# Tuning a minibinder against the putative N-acetyltransferase YuaI

The target is YuaI from Streptomyces, possibly a single domain of it: MEDAERRRAHLAQADGSVVNLVAEDTGGEVVGWACHGPYRDGELRTCDAELYAICVHPGHVGRGAGQALLAESVVRCAAAGHSRLLLWVLKENGRARRFYERAGFQADGAEEPFEVDGAVIPEVRYARALPR

The starting binder has 86 residues: MTDEERLELILDIFEDLANIVLLKETGLTRPDLMPQDSDEEAARREAARIPVRSTDDMPVEEAVAGLERFLRSHGVDVDAQIAKRR

Backbone model:
Amino acid sequence: MEDAERRRAHLAQADGSVVNLVAEDTGGEVVGWACHGPYRDGELRTCDAELYAICVHPGHVGRGAGQALLAESVVRCAAAGHSRLLLWVLKENGRARRFYERAGFQADGAEEPFEVDGAVIPEVRYARALPR
Amino acid sequence: MTDEERLELILDIFEDLANIVLLKETGLTRPDLMPQDSDEEAARREAARIPVRSTDDMPVEEAVAGLERFLRSHGVDVDAQIAKRR
């Protein structure tokens, strides 16, 4: 299970379409990170992008680093020609879900079990349309 | 190892951190690495002023140093995590 998740991420990086972003404070310190790339739905290929992950330093929570990272991912995914930006978030992570909802994402009804290390944790998919 | 190889391993550590189940293996202090809700106008204005760069647009050694420092400041033993992935 760990291998399948790592192989998917590794394959996306290998084609050069995965983008890693850093947010920096005024002193040049990295205070956040985000990663996006093409969305792949097993057998289906789409024009969608996916935000794979976003993390912010505890001392900068609520100070806009997450918003800055997400805004830049949105801009870059639109510039790359994607029609939507999708993400998966743990169903029970209300804080993250509110963050994405305020940023213009909506749950689109998709829900899948996420298997990691023998545990099954439900995730819901969120989507936001990107400017043409 | 080259700085480019090290950067890839560091970014792999970050991707694992987004996976709640795997946080226990890294020893990372967790509560504030997930996206945080921002409901203040000041946070929105601050976001417009926060520089964001792709690691592809940074000197590799600068990206490595910044991201390593980020992980170490949260208690991650970066060398141990890299060794697990080599």

The site spreads across the target's strands and their neighboring helices and loops. Binder residues P51, R53 and T55 form backbone hydrogen bonds with target E24, V22 and N20, while binder V52 nestles among target L21, A23, A68, L69 and E72. The binder's first helix meets target W33 and F114, its third lies against target R63, G64, Q67 and A68, and its fourth covers target V30, H57 and P58.

All structures and binding outcomes here come from computational prediction, and none has been measured in an experiment. Each design is compared with the parent sequence, meaning the best one so far.

## 1. L22I+E46Q

What happens when L22I+E46Q reshapes a leucine in the second helix and neutralizes an acid in the third? The design ranks about the same, so the parent sequence stays.

Binder I22 reaches target L90, where leucine had no stable partner, and binder L23 picks up target F114. Meanwhile, binder Q46 gives up the glutamate's contact with target R63. The gains and the loss may cancel, or each may matter little.

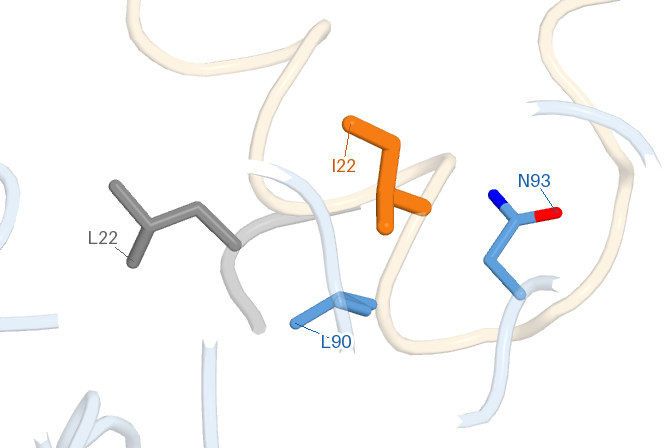
L22I near target L90 and N93, with the old binder overlaid on the new pose, the old side chain gray, the new one orange and target residues blue. Only one of the repeated predictions is pictured each time, with dashes for its possible hydrogen bonds; some don't hold up in repeat predictions, and the text doesn't count them.

## 2. L67I

Does moving a side-chain branch, as L67I does in the fourth helix, make a difference? It gives a poorer predicted binder and is dropped.

Both residues rest on target V22, but the pose shifts, bringing binder L11 onto target W33 and binder I20 onto target V116. These contacts do not explain the decline. Isoleucine branches closer to the backbone and may fit this helix less comfortably.

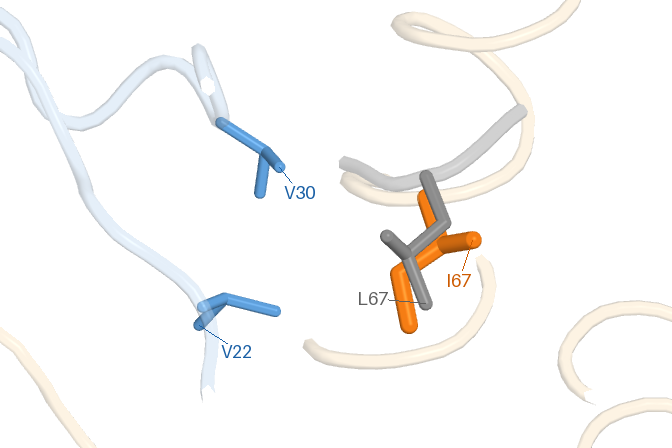
L67I beside target V22 and V30.

## 3. M58D+R69N

How does the binder fare with M58D+R69N, which puts short polar residues in a loop and the fourth helix? It ranks far worse, and neither substitution is kept.

Binder M58 lay against target V22, whereas aspartate finds no lasting partner. Binder R69 formed a salt bridge with target E29, which asparagine only grazes. New contacts, from binder E15 to target R7 and binder R53 to target V22, apparently cannot compensate. Lost hydrophobic cover, the lost charge pair or both could be responsible.

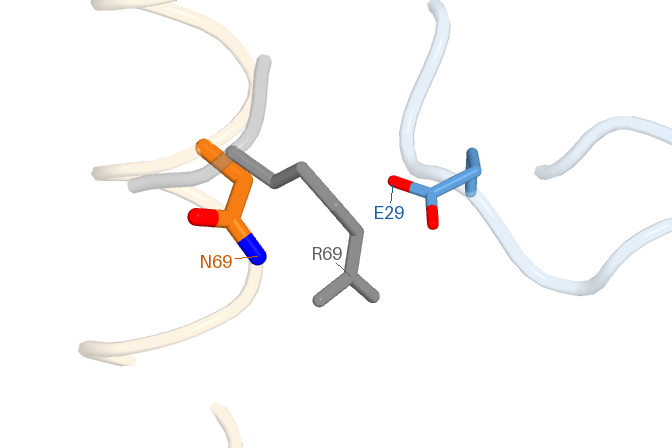
R69N beside target E29.

## 4. S38Q

What does lengthening a polar loop residue with S38Q do? The ranking hardly moves, and serine stays.

Neither side chain holds a consistent contact with the target. The pose shifts, but the extra reach seems to find nothing useful.

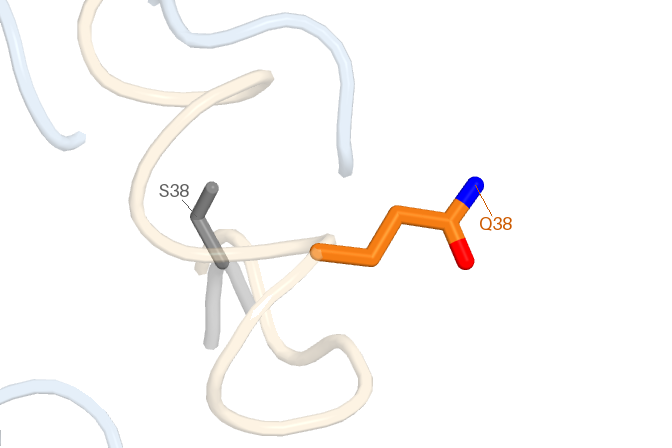
S38Q, with the old binder overlaid on the new pose and no target residue near enough to draw.

## 5. D32M

Does it matter if D32M makes an acidic loop residue hydrophobic? Predicted binding is much the same, leaving the parent sequence in place.

The aspartate leaned on target V61, while methionine only brushes target C55, V56 and P58. Binder R69 also stops packing against target E29. A hydrophobic side chain generally pays off through burial, and this one appears to get little.

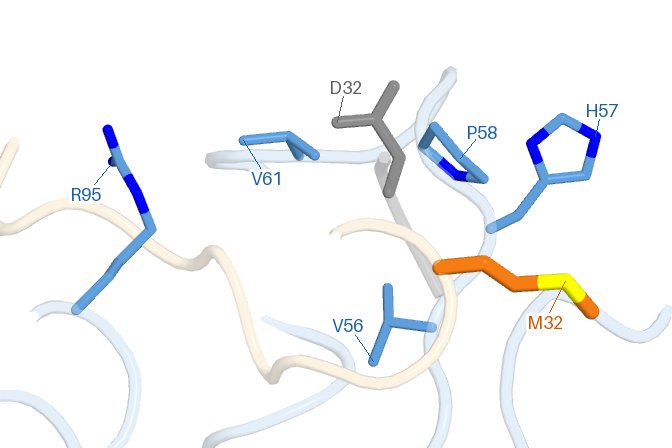
D32M among target V56, H57, P58, V61 and R95.

## 6. F14N

What follows when F14N trades an aromatic ring in the first helix for a small amide? This design ranks about level with the parent sequence and is set aside.

Asparagine still meets target W33, as phenylalanine did. In a shifted pose, binder D32 gains a salt bridge with target R95, while binder D57 loses its bridge to target R76 and binder H74 leaves target H57. The ring seems dispensable, although the rearrangement may mask a cost.

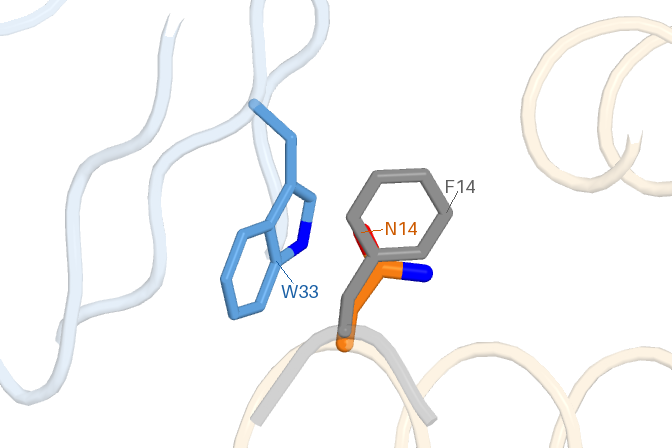
F14N beside target W33.

## 7. E46I+G66I

How are isoleucines in the third and fourth helices, E46I+G66I, received? The result is a poorer predicted binder, so both are discarded.

Binder position 46 goes from resting on target R63 to skimming it, while I66 settles on target V30, which glycine scarcely reached. The pose shifts, and new contacts include a salt bridge from binder K24 to target D117. However, binder M58 and L67 both leave target V22. Uncovering that valine may be the cost, though neither substitution can be blamed alone.

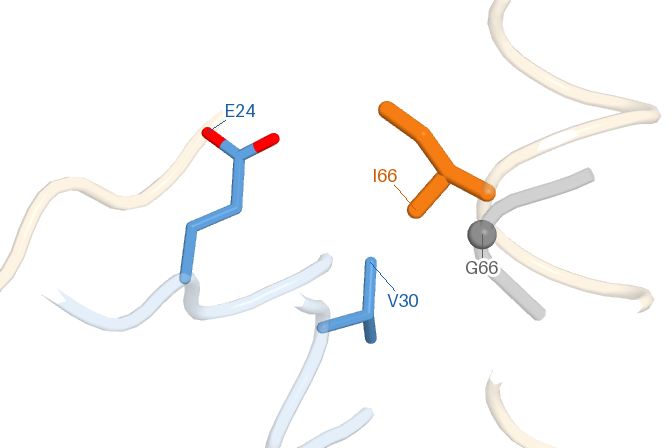
G66I beside target E24 and V30.

## 8. E15M+P31E

What if E15M+P31E removes an acid from the first helix and adds one to a loop? The design ranks better and becomes the parent sequence.

Binder E15 touched target W33, and methionine extends that contact to target C35, Y52 and A53, a largely nonpolar patch that plausibly suits an uncharged, flexible chain. Binder E31 forms a salt bridge with target R95, which proline only grazed. Elsewhere, binder I20 gains target F114 and V116, and binder P35 gains target G66. Either substitution, or both, could account for the improvement.

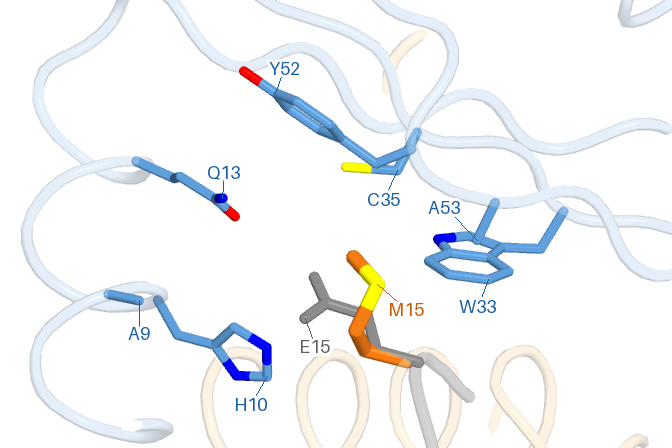
E15M among target residues including W33, C35, Y52 and A53.

## 9. S38D

With M15 and E31 in place, what does the negative charge of S38D do? It leaves the ranking essentially unchanged and is not adopted.

Serine lightly touched target G62 and R102. Aspartate could in principle pair with an arginine, but it makes no persistent contact here, suggesting that a nearby opposite charge is not enough.

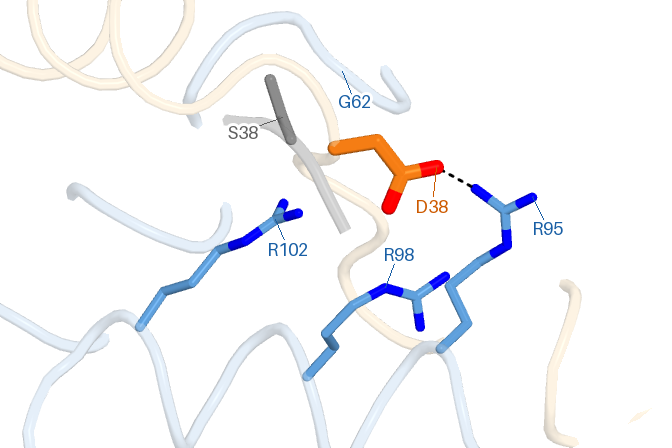
S38D near target G62, R95, R98 and R102.

## 10. L33W

How does the same loop take the large ring of L33W? The design is a comparable predicted binder, and leucine remains.

Tryptophan keeps the backbone hydrogen bond to target V56 and adds packing against target C55 and P58. Why that packing brings no benefit is unclear, but the backbone bond common to both residues may be what counts.

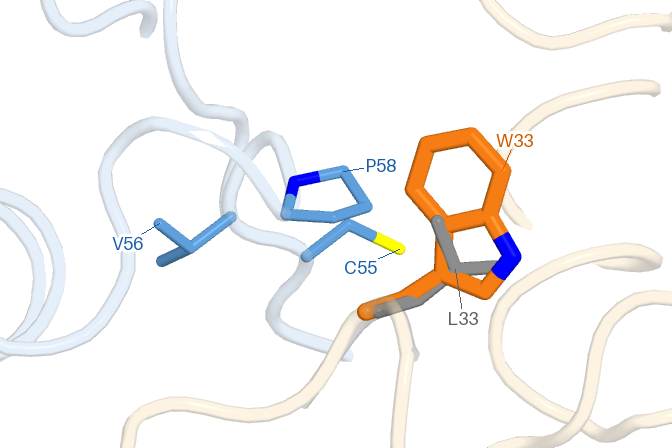
L33W beside target C55, V56 and P58.

## 11. F14E+A47E

What comes of charging nonpolar interface positions with F14E+A47E? The ranking holds about steady, as does the parent sequence.

Binder E14 still lies against target W33, echoing the tolerance for asparagine. Binder E47 loses alanine's contacts with target G64, Q67 and A68. Gains elsewhere, including binder M15 on target L11 and binder L67 on target W33, may offset that loss.

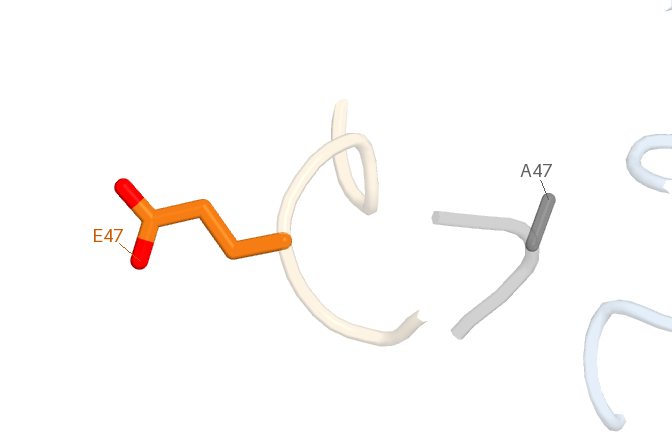
A47E, with the old binder overlaid on the new pose and no target residue within drawing range.

## 12. D12S+H74F

Does D12S+H74F, altering the first and fourth helices, change the prediction? Not appreciably, so neither substitution carries forward.

Binder D12 had no regular partner in the parent sequence, and serine merely skims target Q13. Binder F74 retains histidine's contact with target P58 but loses target H57. Binder M15 adds target A9 and binder F70 adds target G32, apparently an even exchange.

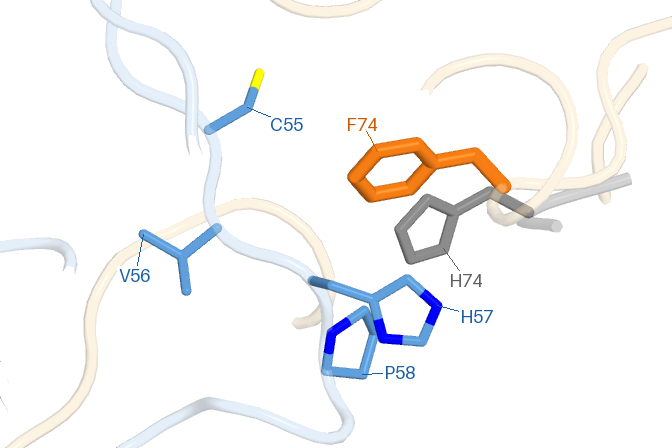
H74F near target C55, V56, H57 and P58.

## 13. D12T+I50H

Where does D12T+I50H land, with threonine in the first helix and histidine in a loop? It ranks alongside the parent sequence, which is retained.

Binder T12 makes only glancing contact with target L11. Binder H50 keeps isoleucine's contacts with target G64 and A65 and swaps target A68 for R63. Binder N19 gains a hydrogen bond to target R7 as binder Q36 loses one to target R95. Position 50 seems able to accept a more polar residue.

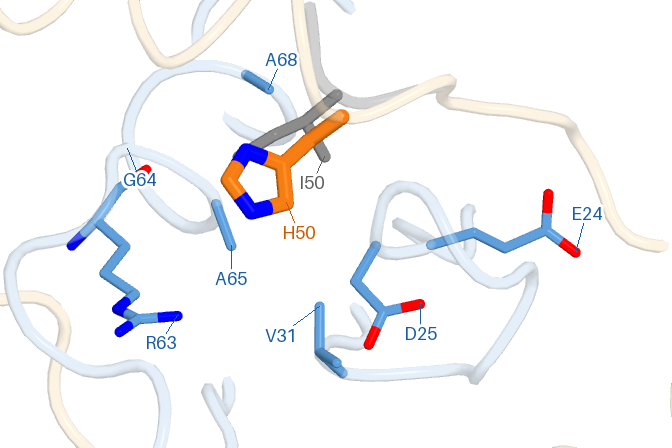
I50H among target residues including R63, G64, A65 and A68.

## 14. A47S

What is the effect of adding a hydroxyl to the third helix through A47S? Predicted binding is similar, and alanine stays.

Serine sits against the same target residues, G64, Q67 and A68. It is probably small enough to fit the same space, but its hydroxyl finds no hydrogen bond with the target.

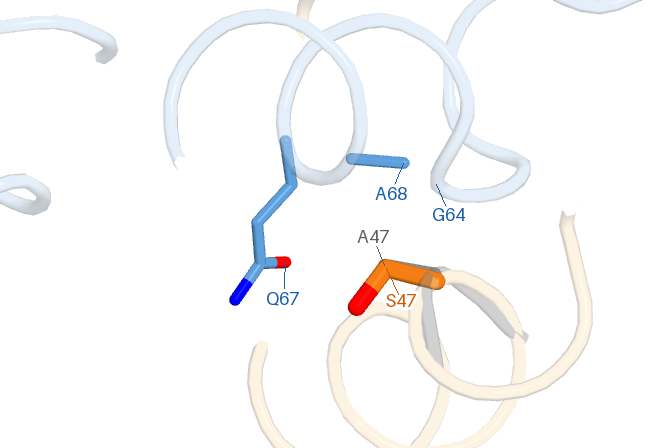
A47S beside target G64, Q67 and A68.

## 15. I20G

What happens when I20G removes a side chain just after the first helix? This is a better predicted binder, and it takes over as the parent sequence.

Isoleucine pressed against target F114 and V116, whereas glycine only brushes target V116 and D117. The preceding helix gains contacts, however: binder D12 with target R8, binder M15 with target L11, and binder A18 with target C55. Binder M15 leaves target Y52, and binder F70 leaves target V56. Less bulk or a freer backbone may let the helix seat more favorably.

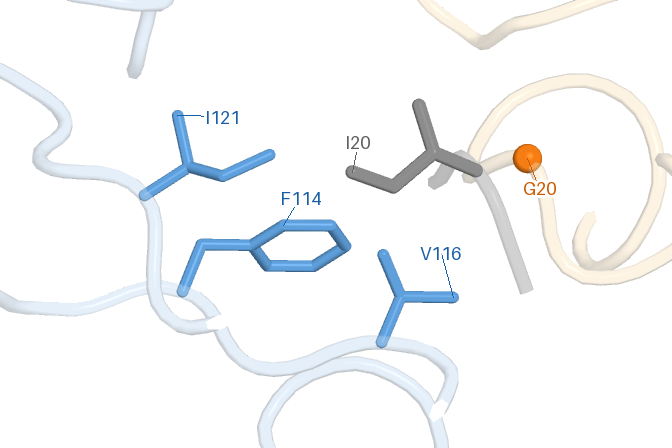
I20G near target F114, V116 and I121.

## 16. F14L

With G20 carried forward, how does the smaller hydrophobic residue of F14L compare? It ranks about equally, so phenylalanine is kept.

Leucine holds on to target W33 but loses target C55. Binder A18 and L33 also leave that cysteine, while binder F70 picks it up and binder S73 hydrogen-bonds to target H57. The packing appears to be redistributed with little net effect.

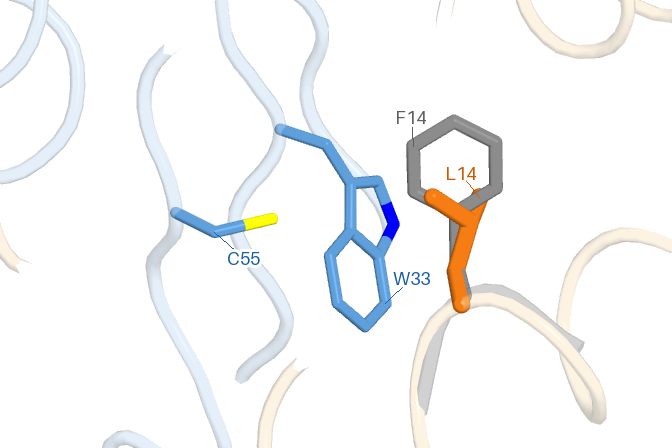
F14L beside target W33 and C55.

## 17. F14L+D56R

And what of F14L+D56R, which pairs that leucine with a charge reversal in a loop? The ranking again shows no clear change, and the parent sequence stands.

Binder L14 contacts target W33 as before. Binder R56 hydrogen-bonds to the backbone of target G16 and V18, where aspartate had no firm contact. Losses elsewhere, including the salt bridge from binder R30 to target E123, may balance those bonds.

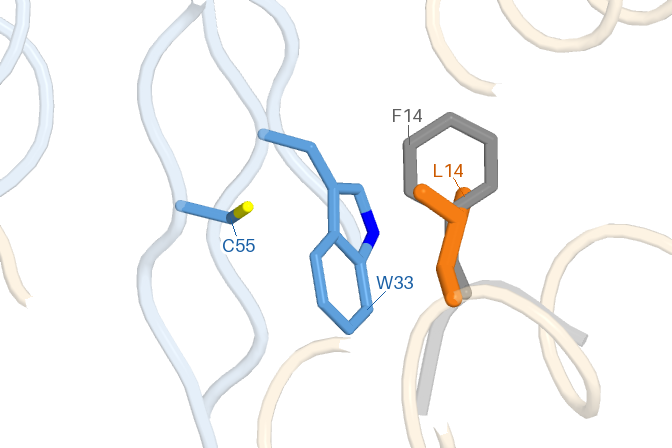
F14L, here in the paired design, beside target W33 and C55.

## The resulting design and what the target favors

The best design overall carries E15M+I20G+P31E and ranks far better than the start, with a confidently predicted interface: MTDEERLELILDIFMDLANGVLLKETGLTREDLMPQDSDEEAARREAARIPVRSTDDMPVEEAVAGLERFLRSHGVDVDAQIAKRR

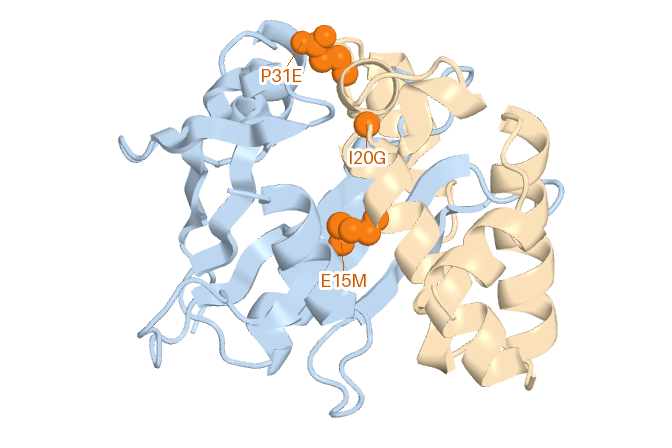
The whole final complex, with the target pale blue, the binder pale orange and side chains that differ from the start as orange spheres.

The predictions favor a binder that pairs its backbone with the target's strand through P51, R53 and T55, supported by hydrophobic V52 and M58. Binder F70 covers target V30, V31 and H57, while the binder loop from L33 to D37 adds hydrogen bonds and packing around target I54, V56 and F99.

They also favor methionine at binder position 15, facing the nonpolar patch around target W33, together with glutamate at 31. These were tested only as a pair, and the glutamate's salt bridge is not among the final contacts. At binder position 20, glycine is preferred to bulky isoleucine. Binder position 14 reaches target W33 with aromatic, aliphatic, polar or acidic side chains, and positions 12, 38 and 47 also appear permissive.

The changes to avoid, by these predictions, are isoleucine at binder position 67, isoleucines at 46 and 66 together, and especially short polar residues at both 58 and 69. The safer pattern appears to keep a hydrophobic side chain over target V22 and a long, positively charged one beside target E29.